# Side-chain edits in a minibinder against an SDR oxidoreductase

The target was an NAD(P)-dependent oxidoreductase of the SDR family from Actinomycetes, possibly just one domain of it.

Target sequence: MTRAEVPDAIDLGLAGRVVLVTGGVRGVGAGISSVFAGQGATVVTCARRAVEGLPYEFHSCDVRDDDAVKALIDAIVEKHGRLDVVVNNAGGSPYV

The starting 64-residue minibinder: PIYSIVDIYIPKGNKKIIENIDKLIELLKKEPFKVVPGLSYLEINYKVVESPDEQRKEIVKDAQ

Predicted complex (target, then binder):
Amino acid sequence: MTRAEVPDAIDLGLAGRVVLVTGGVRGVGAGISSVFAGQGATVVTCARRAVEGLPYEFHSCDVRDDDAVKALIDAIVEKHGRLDVVVNNAGGSPYV
Amino acid sequence: PIYSIVDIYIPKGNKKIIENIDKLIELLKKEPFKVVPGLSYLEINYKVVESPDEQRKEIVKDAQ
Repeated sequence: MTRAEVPDAIDLGLAGRVVLVTGGVRGVGAGISSVFAGQGATVVTCARRAVEGLPYEFHSCDVRDDDAVKALIDAIVEKHGRLDVVVNNAGGSPYV
Repeated sequence: PIYSIVDIYIPKGNKKIIENIDKLIELLKKEPFKVVPGLSYLEINYKVVESPDEQRKEIVKDAQ
């Protein structure tokens, strides 16, 4: 029997897909970004301020600004031809 | 303790992603708990949307 170990991989449909993760630059957002990237997705991130050393495409964007969000989505679609998943992590309002 | 709520918006044409959404959420939850010290609670919700314009509105709405 020469069959190598079969990894426990599930095809989630993410290979070649384009994913925007708001606040995907640190903390929970970075963890989420890494999962999508590990599934073969192209990950685009945004935040108000750039973070040095990020492995992902980054756009500066204030997600409270409707025109900025529209421009961001348009730029992603223009560059990548699609946008398949939006993860809203930076846009949560603190309840305190 | 760190509490986080994350919302995922997926256009309805992404059928394979939607069919597997529960497994995707399971994977998405695991990594932040590994890498964020002090994370105590992470809720991930999803919504299937009709169009990119609806995705935009949800981002801005959640920022309020």

The site centred on a target strand running from Val85 to Asn88, which paired with the binder's first strand. On one side, the binder's first helix covered target Leu12, Leu14, Ile32, Val35 and Phe36. On the other, its second helix met target Val63, Asp66 and Val69.

All structures and binding effects here were computed, not measured, and may be mistaken. Each mutant was compared with the reference, meaning the best design up to that point.

## 1. P32M

Built from the starting design, the P32M mutant was predicted to bind neither more strongly nor more weakly. In the binder's first helix, Pro32 had rested against target Val28 and Gly31, and methionine also reached Ile32. Losses elsewhere, including a hydrogen bond from binder Asn14 to the target Asp84 backbone, may have offset that gain.

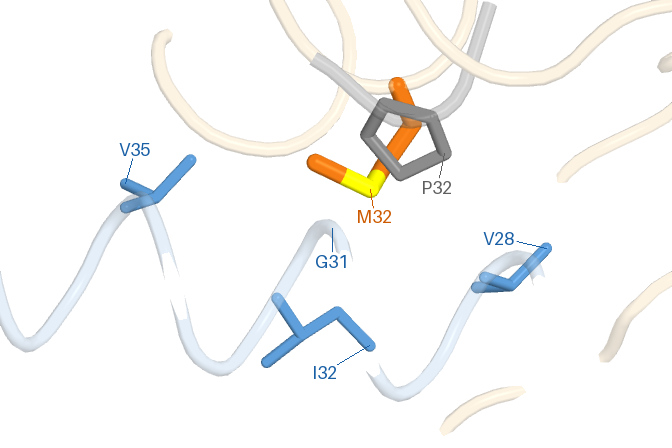
P32M near target Val28, Gly31, Ile32 and Val35, with the old side chain gray, the new one orange and target residues blue. Only one of the repeated predictions is pictured each time, with dashes for its possible hydrogen bonds; the discussion ignores those that don't recur across predictions.

## 2. P11L

The P11L mutant's affinity was estimated to be higher than the reference's. Pro11, in the binder's first strand, had only grazed target Leu83 and Asp84. Leucine lay against Asp84 and formed a backbone hydrogen bond with it. Proline has no backbone NH, so replacing it probably let the strand pairing extend. Binder Asn14 also traded its bond to the Asp84 backbone for bonds to target Arg17 and the Asp84 side chain. This mutant became the reference.

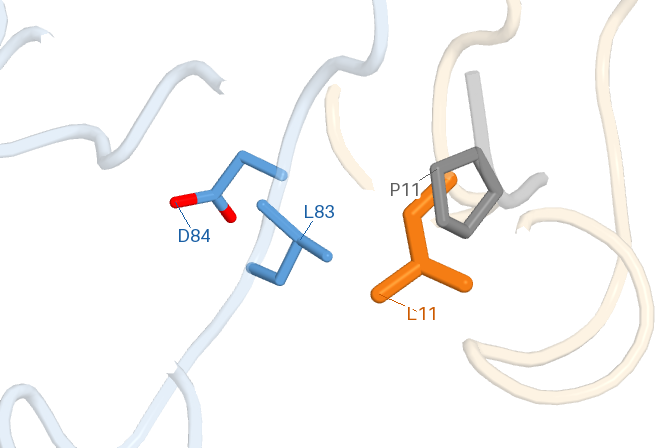
P11L beside target Leu83 and Asp84.

## 3. V36I

When V36I was introduced, the modelled complex was weaker. Both valine and isoleucine in this binder loop touched target Gly27 and Val28, so the contacts did not explain the drop.

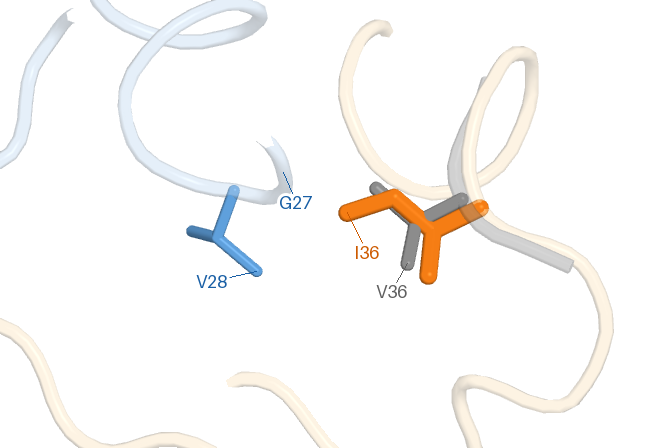
V36I beside target Gly27 and Val28.

## 4. P52D

For P52D, predicted binding held steady. Pro52, in the binder's second helix, had hardly reached target Ile73. Aspartate made fuller contact, but a carboxylate presumably had little to gain from a hydrocarbon neighbour.

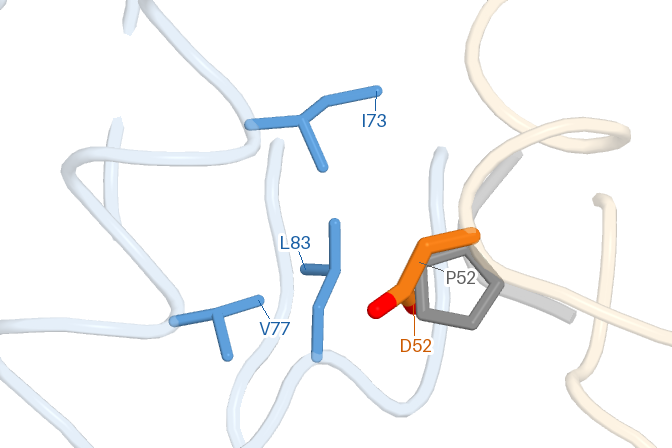
P52D with target Ile73, Val77 and Leu83.

## 5. K16E

The K16E mutant was computed to bind about as strongly as its parent. Lys16, in the binder's first helix, had formed a salt bridge with target Asp11 and touched Leu12 and Gly13. Glutamate lost the bridge and only brushed the other two, suggesting that this ion pair contributed little.

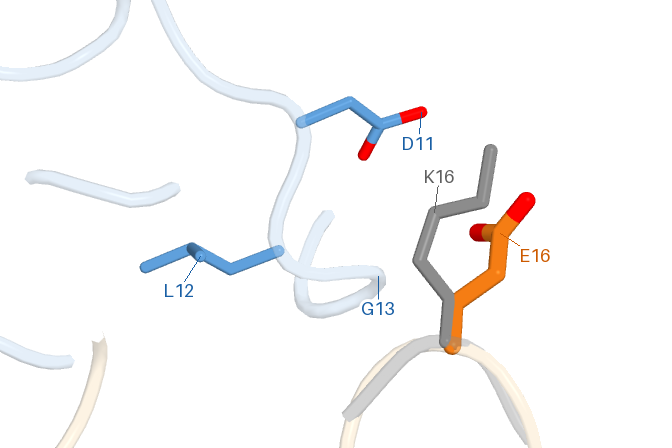
K16E near target Asp11, Leu12 and Gly13.

## 6. L27I

The estimated affinity of L27I stayed close to the reference's. In this reference, Leu27 of the binder's first helix only skimmed target Leu12, Val35 and Gln39. Isoleucine was similarly distant from Leu12 and Val35, so there was probably little packing to disturb.

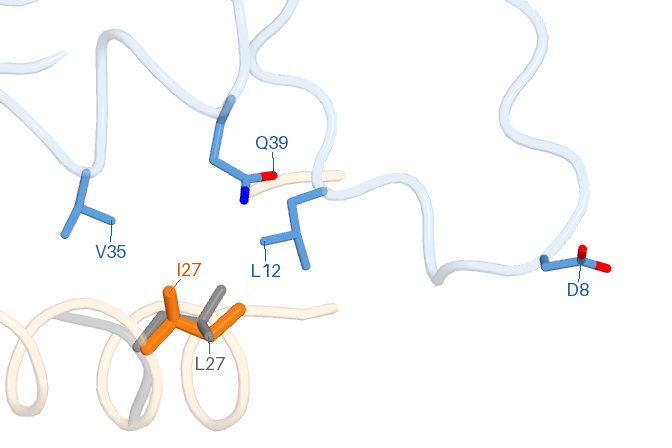
L27I with target Asp8, Leu12, Val35 and Gln39.

## 7. L42Y

Introducing L42Y loosened the predicted complex. Leu42, in the binder's second strand, had made marginal contact with target Val28. Tyrosine met it more fully, and binder Leu27 settled against target Val35 and Gln39. These added contacts gave no clear reason for the loss.

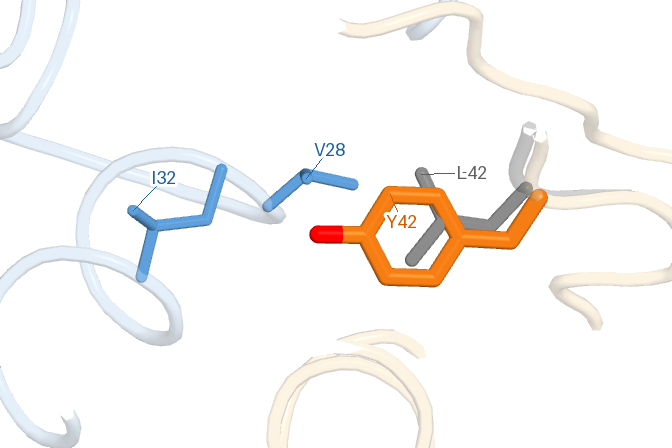
L42Y near target Val28 and Ile32.

## 8. N20F

For N20F, computed binding was essentially unchanged. Asn20, in the binder's first helix, had touched target Leu12, and phenylalanine added Ile10. The ring suited those hydrophobic neighbours chemically, but covering more of this target loop apparently brought little.

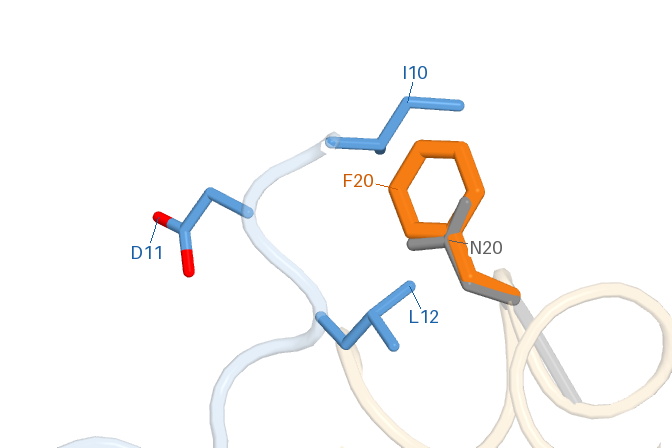
N20F beside target Ile10, Asp11 and Leu12.

## 9. L28F

Made from the same reference, L28F was predicted to be the weaker binder. Leucine and phenylalanine both sat against target Ile32, Val35 and Phe36, but neighbouring binder Leu24 lost contact with target Leu12. The bulkier ring may have shifted the binder's first helix on a patch that leucine already filled.

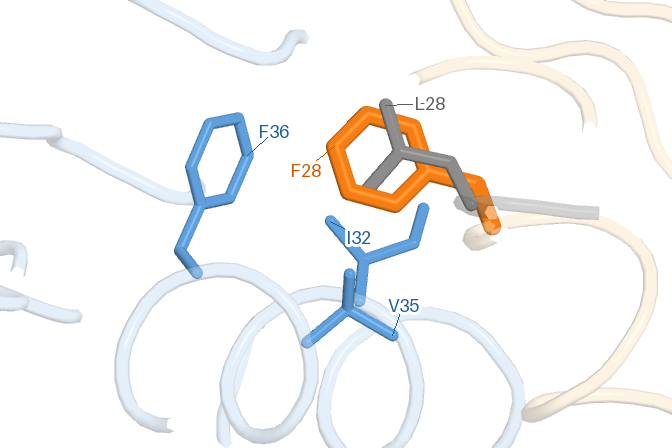
L28F against target Ile32, Val35 and Phe36.

## 10. K16N

The affinity estimated for K16N was similar to the reference's. Like glutamate, asparagine gave up the salt bridge to target Asp11 and kept only faint contact with Leu12 and Gly13. With both acidic and neutral replacements tolerated, the binder's positive charge here looked dispensable.

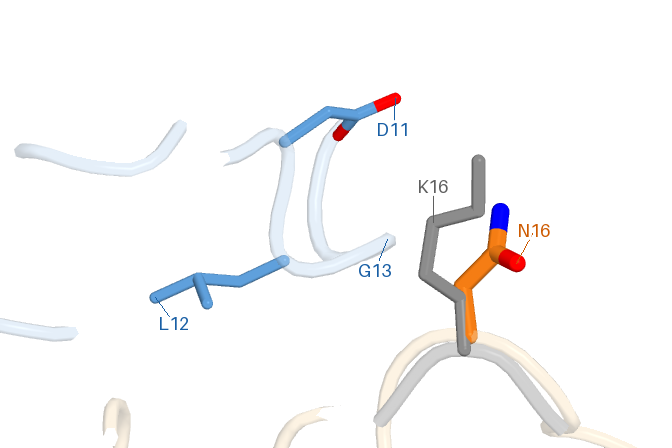
K16N near target Asp11, Leu12 and Gly13.

## 11. D7N

With D7N introduced, the modelled complex was tighter. Both aspartate and asparagine in the binder's first strand made a backbone hydrogen bond with target Asn88, while binder Leu27 gained contact with target Val35 and Gln39. The local contacts did not explain the improvement, though a neutral amide may be cheaper to shield from water than a carboxylate. The reference now carried P11L and D7N.

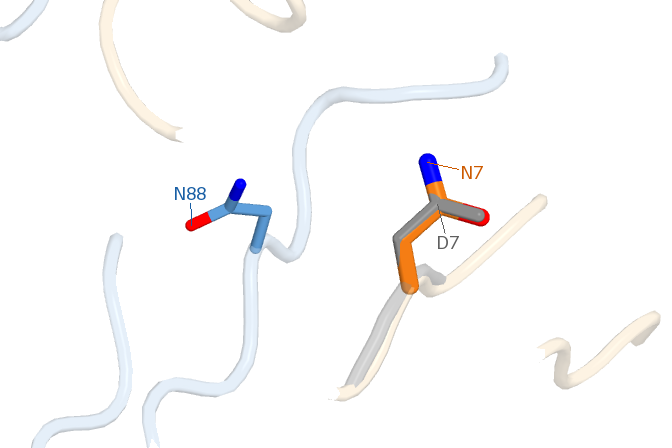
D7N beside target Asn88.

## 12. L27K

For L27K, predicted binding remained level. Binder Leu27 had lain against target Val35 and Gln39, whereas lysine turned toward Leu12 and formed a salt bridge with Asp8. This looked like an even trade at a tolerant position.

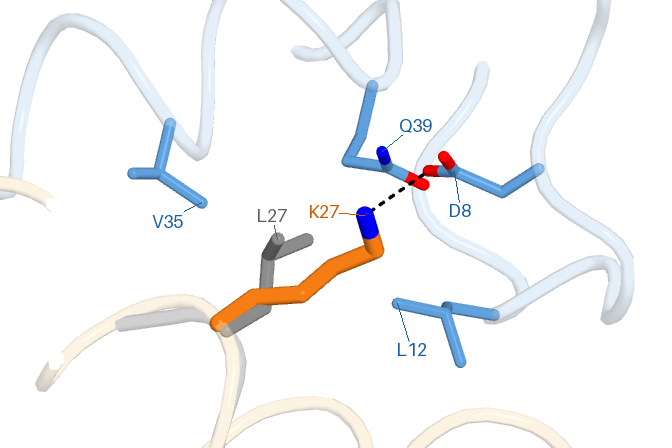
L27K with target Asp8, Leu12, Val35 and Gln39.

## 13. P32L

The P32L mutant was computed to bind more strongly than its parent. In this reference, binder Pro32 touched only target Val28, while leucine also covered Gly31 and Ile32. Binder Ser4 gained contact with Val28, although binder Glu31, Val36 and Leu39 lost contacts nearby.

Methionine had reached the same target residues without benefit, so reach alone was not the explanation. Leucine's compact, less flexible shape may have fitted better, though the two edits were made in different backgrounds. P32L was carried forward.

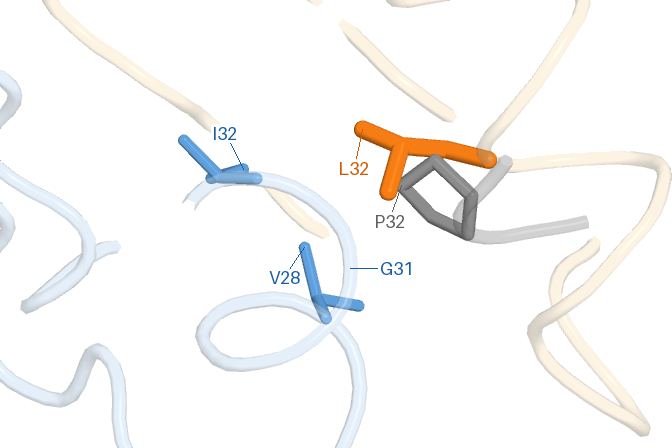
P32L against target Val28, Gly31 and Ile32.

## 14. D62I

The D62I mutant's estimated affinity fell below the reference's. Asp62, in the binder's second helix, had lain against target Asn88 and hydrogen-bonded to it. Isoleucine's side chain could make no such bond and only grazed Asn88 and Gly91, which probably accounted for the decline.

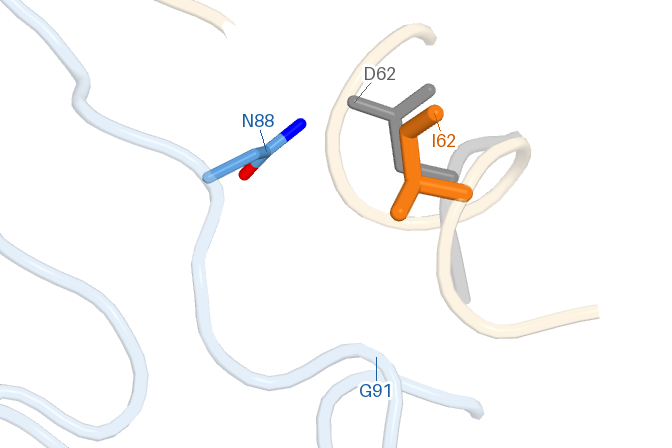
D62I near target Asn88 and Gly91.

## 15. R56W

When R56W was introduced, the predicted complex weakened. Arg56, in the binder's second helix, had formed a salt bridge with target Asp66 while lying along Val69 and Lys70. Tryptophan kept the latter two and added Ile73, but lost Asp66. Unlike the bridge from binder Lys16, this one seemed to matter, although the ring's bulk could also have contributed.

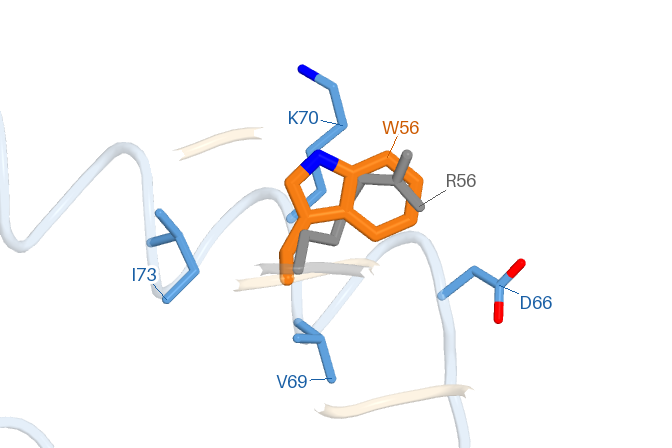
R56W with target Asp66, Val69, Lys70 and Ile73.

## 16. L32W

For L32W, computed binding was much lower. Binder Leu32 had spanned target Val28, Gly31 and Ile32, but tryptophan retained only Val28. Binder Ser4 also lost target Val28, and binder Leu24 lost target Leu14. The indole was probably too large to settle where leucine and methionine had fitted.

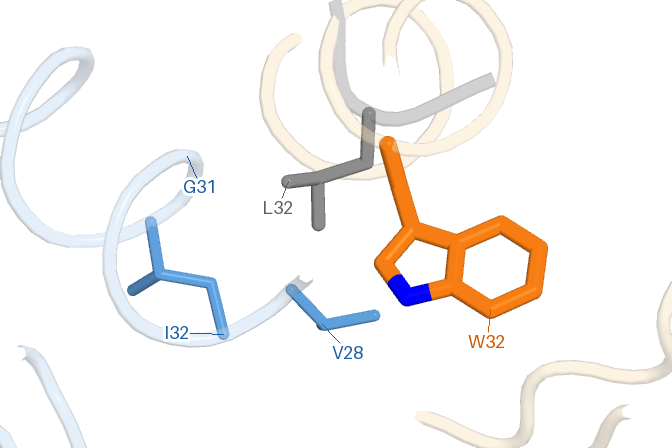
L32W near target Val28, Gly31 and Ile32.

## 17. I59W

Built from the reference, I59W was predicted to be a far weaker binder. Ile59, in the binder's second helix, had nestled against target Val63, Val69 and Val86. Tryptophan additionally reached Leu20, Thr22, Ile73 and Asn88, but binder Tyr9 lost contact with target Asn88, and binder Arg56 no longer lay against target Asp66. The longer contact list probably reflected crowding more than a good fit.

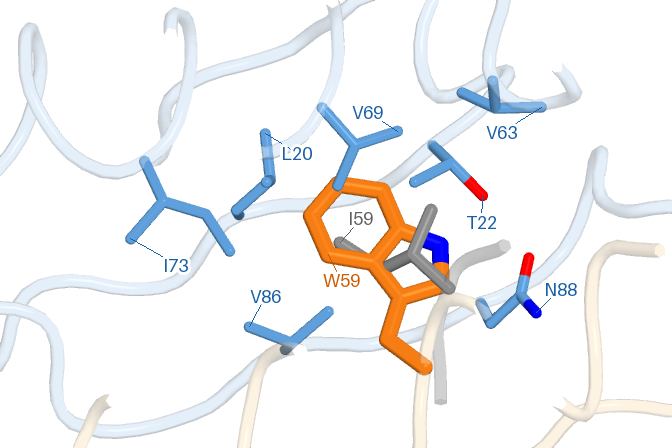
I59W among target Leu20, Thr22, Val63, Val69, Ile73, Val86 and Asn88.

## The best design and what the predictions favored

The best design combined P11L, D7N and P32L. It was predicted to bind far better than the start, with a confidently modelled interface.

Final sequence: PIYSIVNIYILKGNKKIIENIDKLIELLKKELFKVVPGLSYLEINYKVVESPDEQRKEIVKDAQ

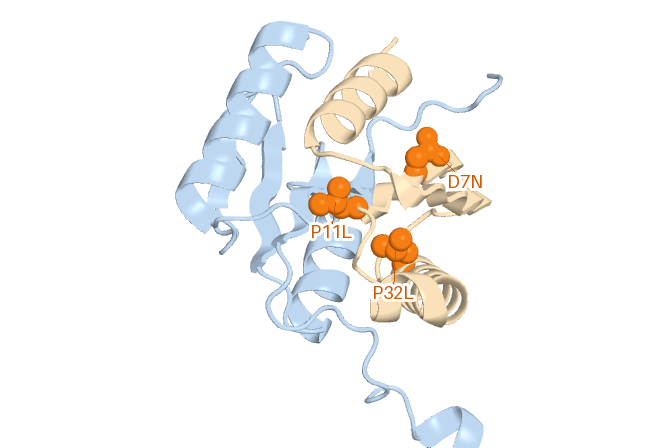
The whole final complex, with the target pale blue, the binder pale orange and side chains that differ from the start as orange spheres.

The predictions favored a binder strand whose backbone at positions 7, 9 and 11 paired with target Asn88, Val86 and Asp84. Within it, they preferred neutral asparagine to aspartate at 7, and leucine, with its free backbone NH, to proline at 11.

On either side, they favored medium-sized aliphatic side chains: binder Leu28 and Leu32 against the target helix spanning Val28 to Phe36, and binder Ile59 against target Val63, Val69 and Val86. The polar partners worth keeping were binder Arg56 for target Asp66 and binder Asp62 for target Asn88. Binder positions 16, 20, 27 and 52 tolerated the replacements tried.

The main things to avoid were replacing those polar partners with hydrophobic residues and adding bulk. Predicted binding fell with isoleucine at binder position 36 and aromatic rings at 28 and 42, and it fell most sharply with tryptophan at 32 or 59.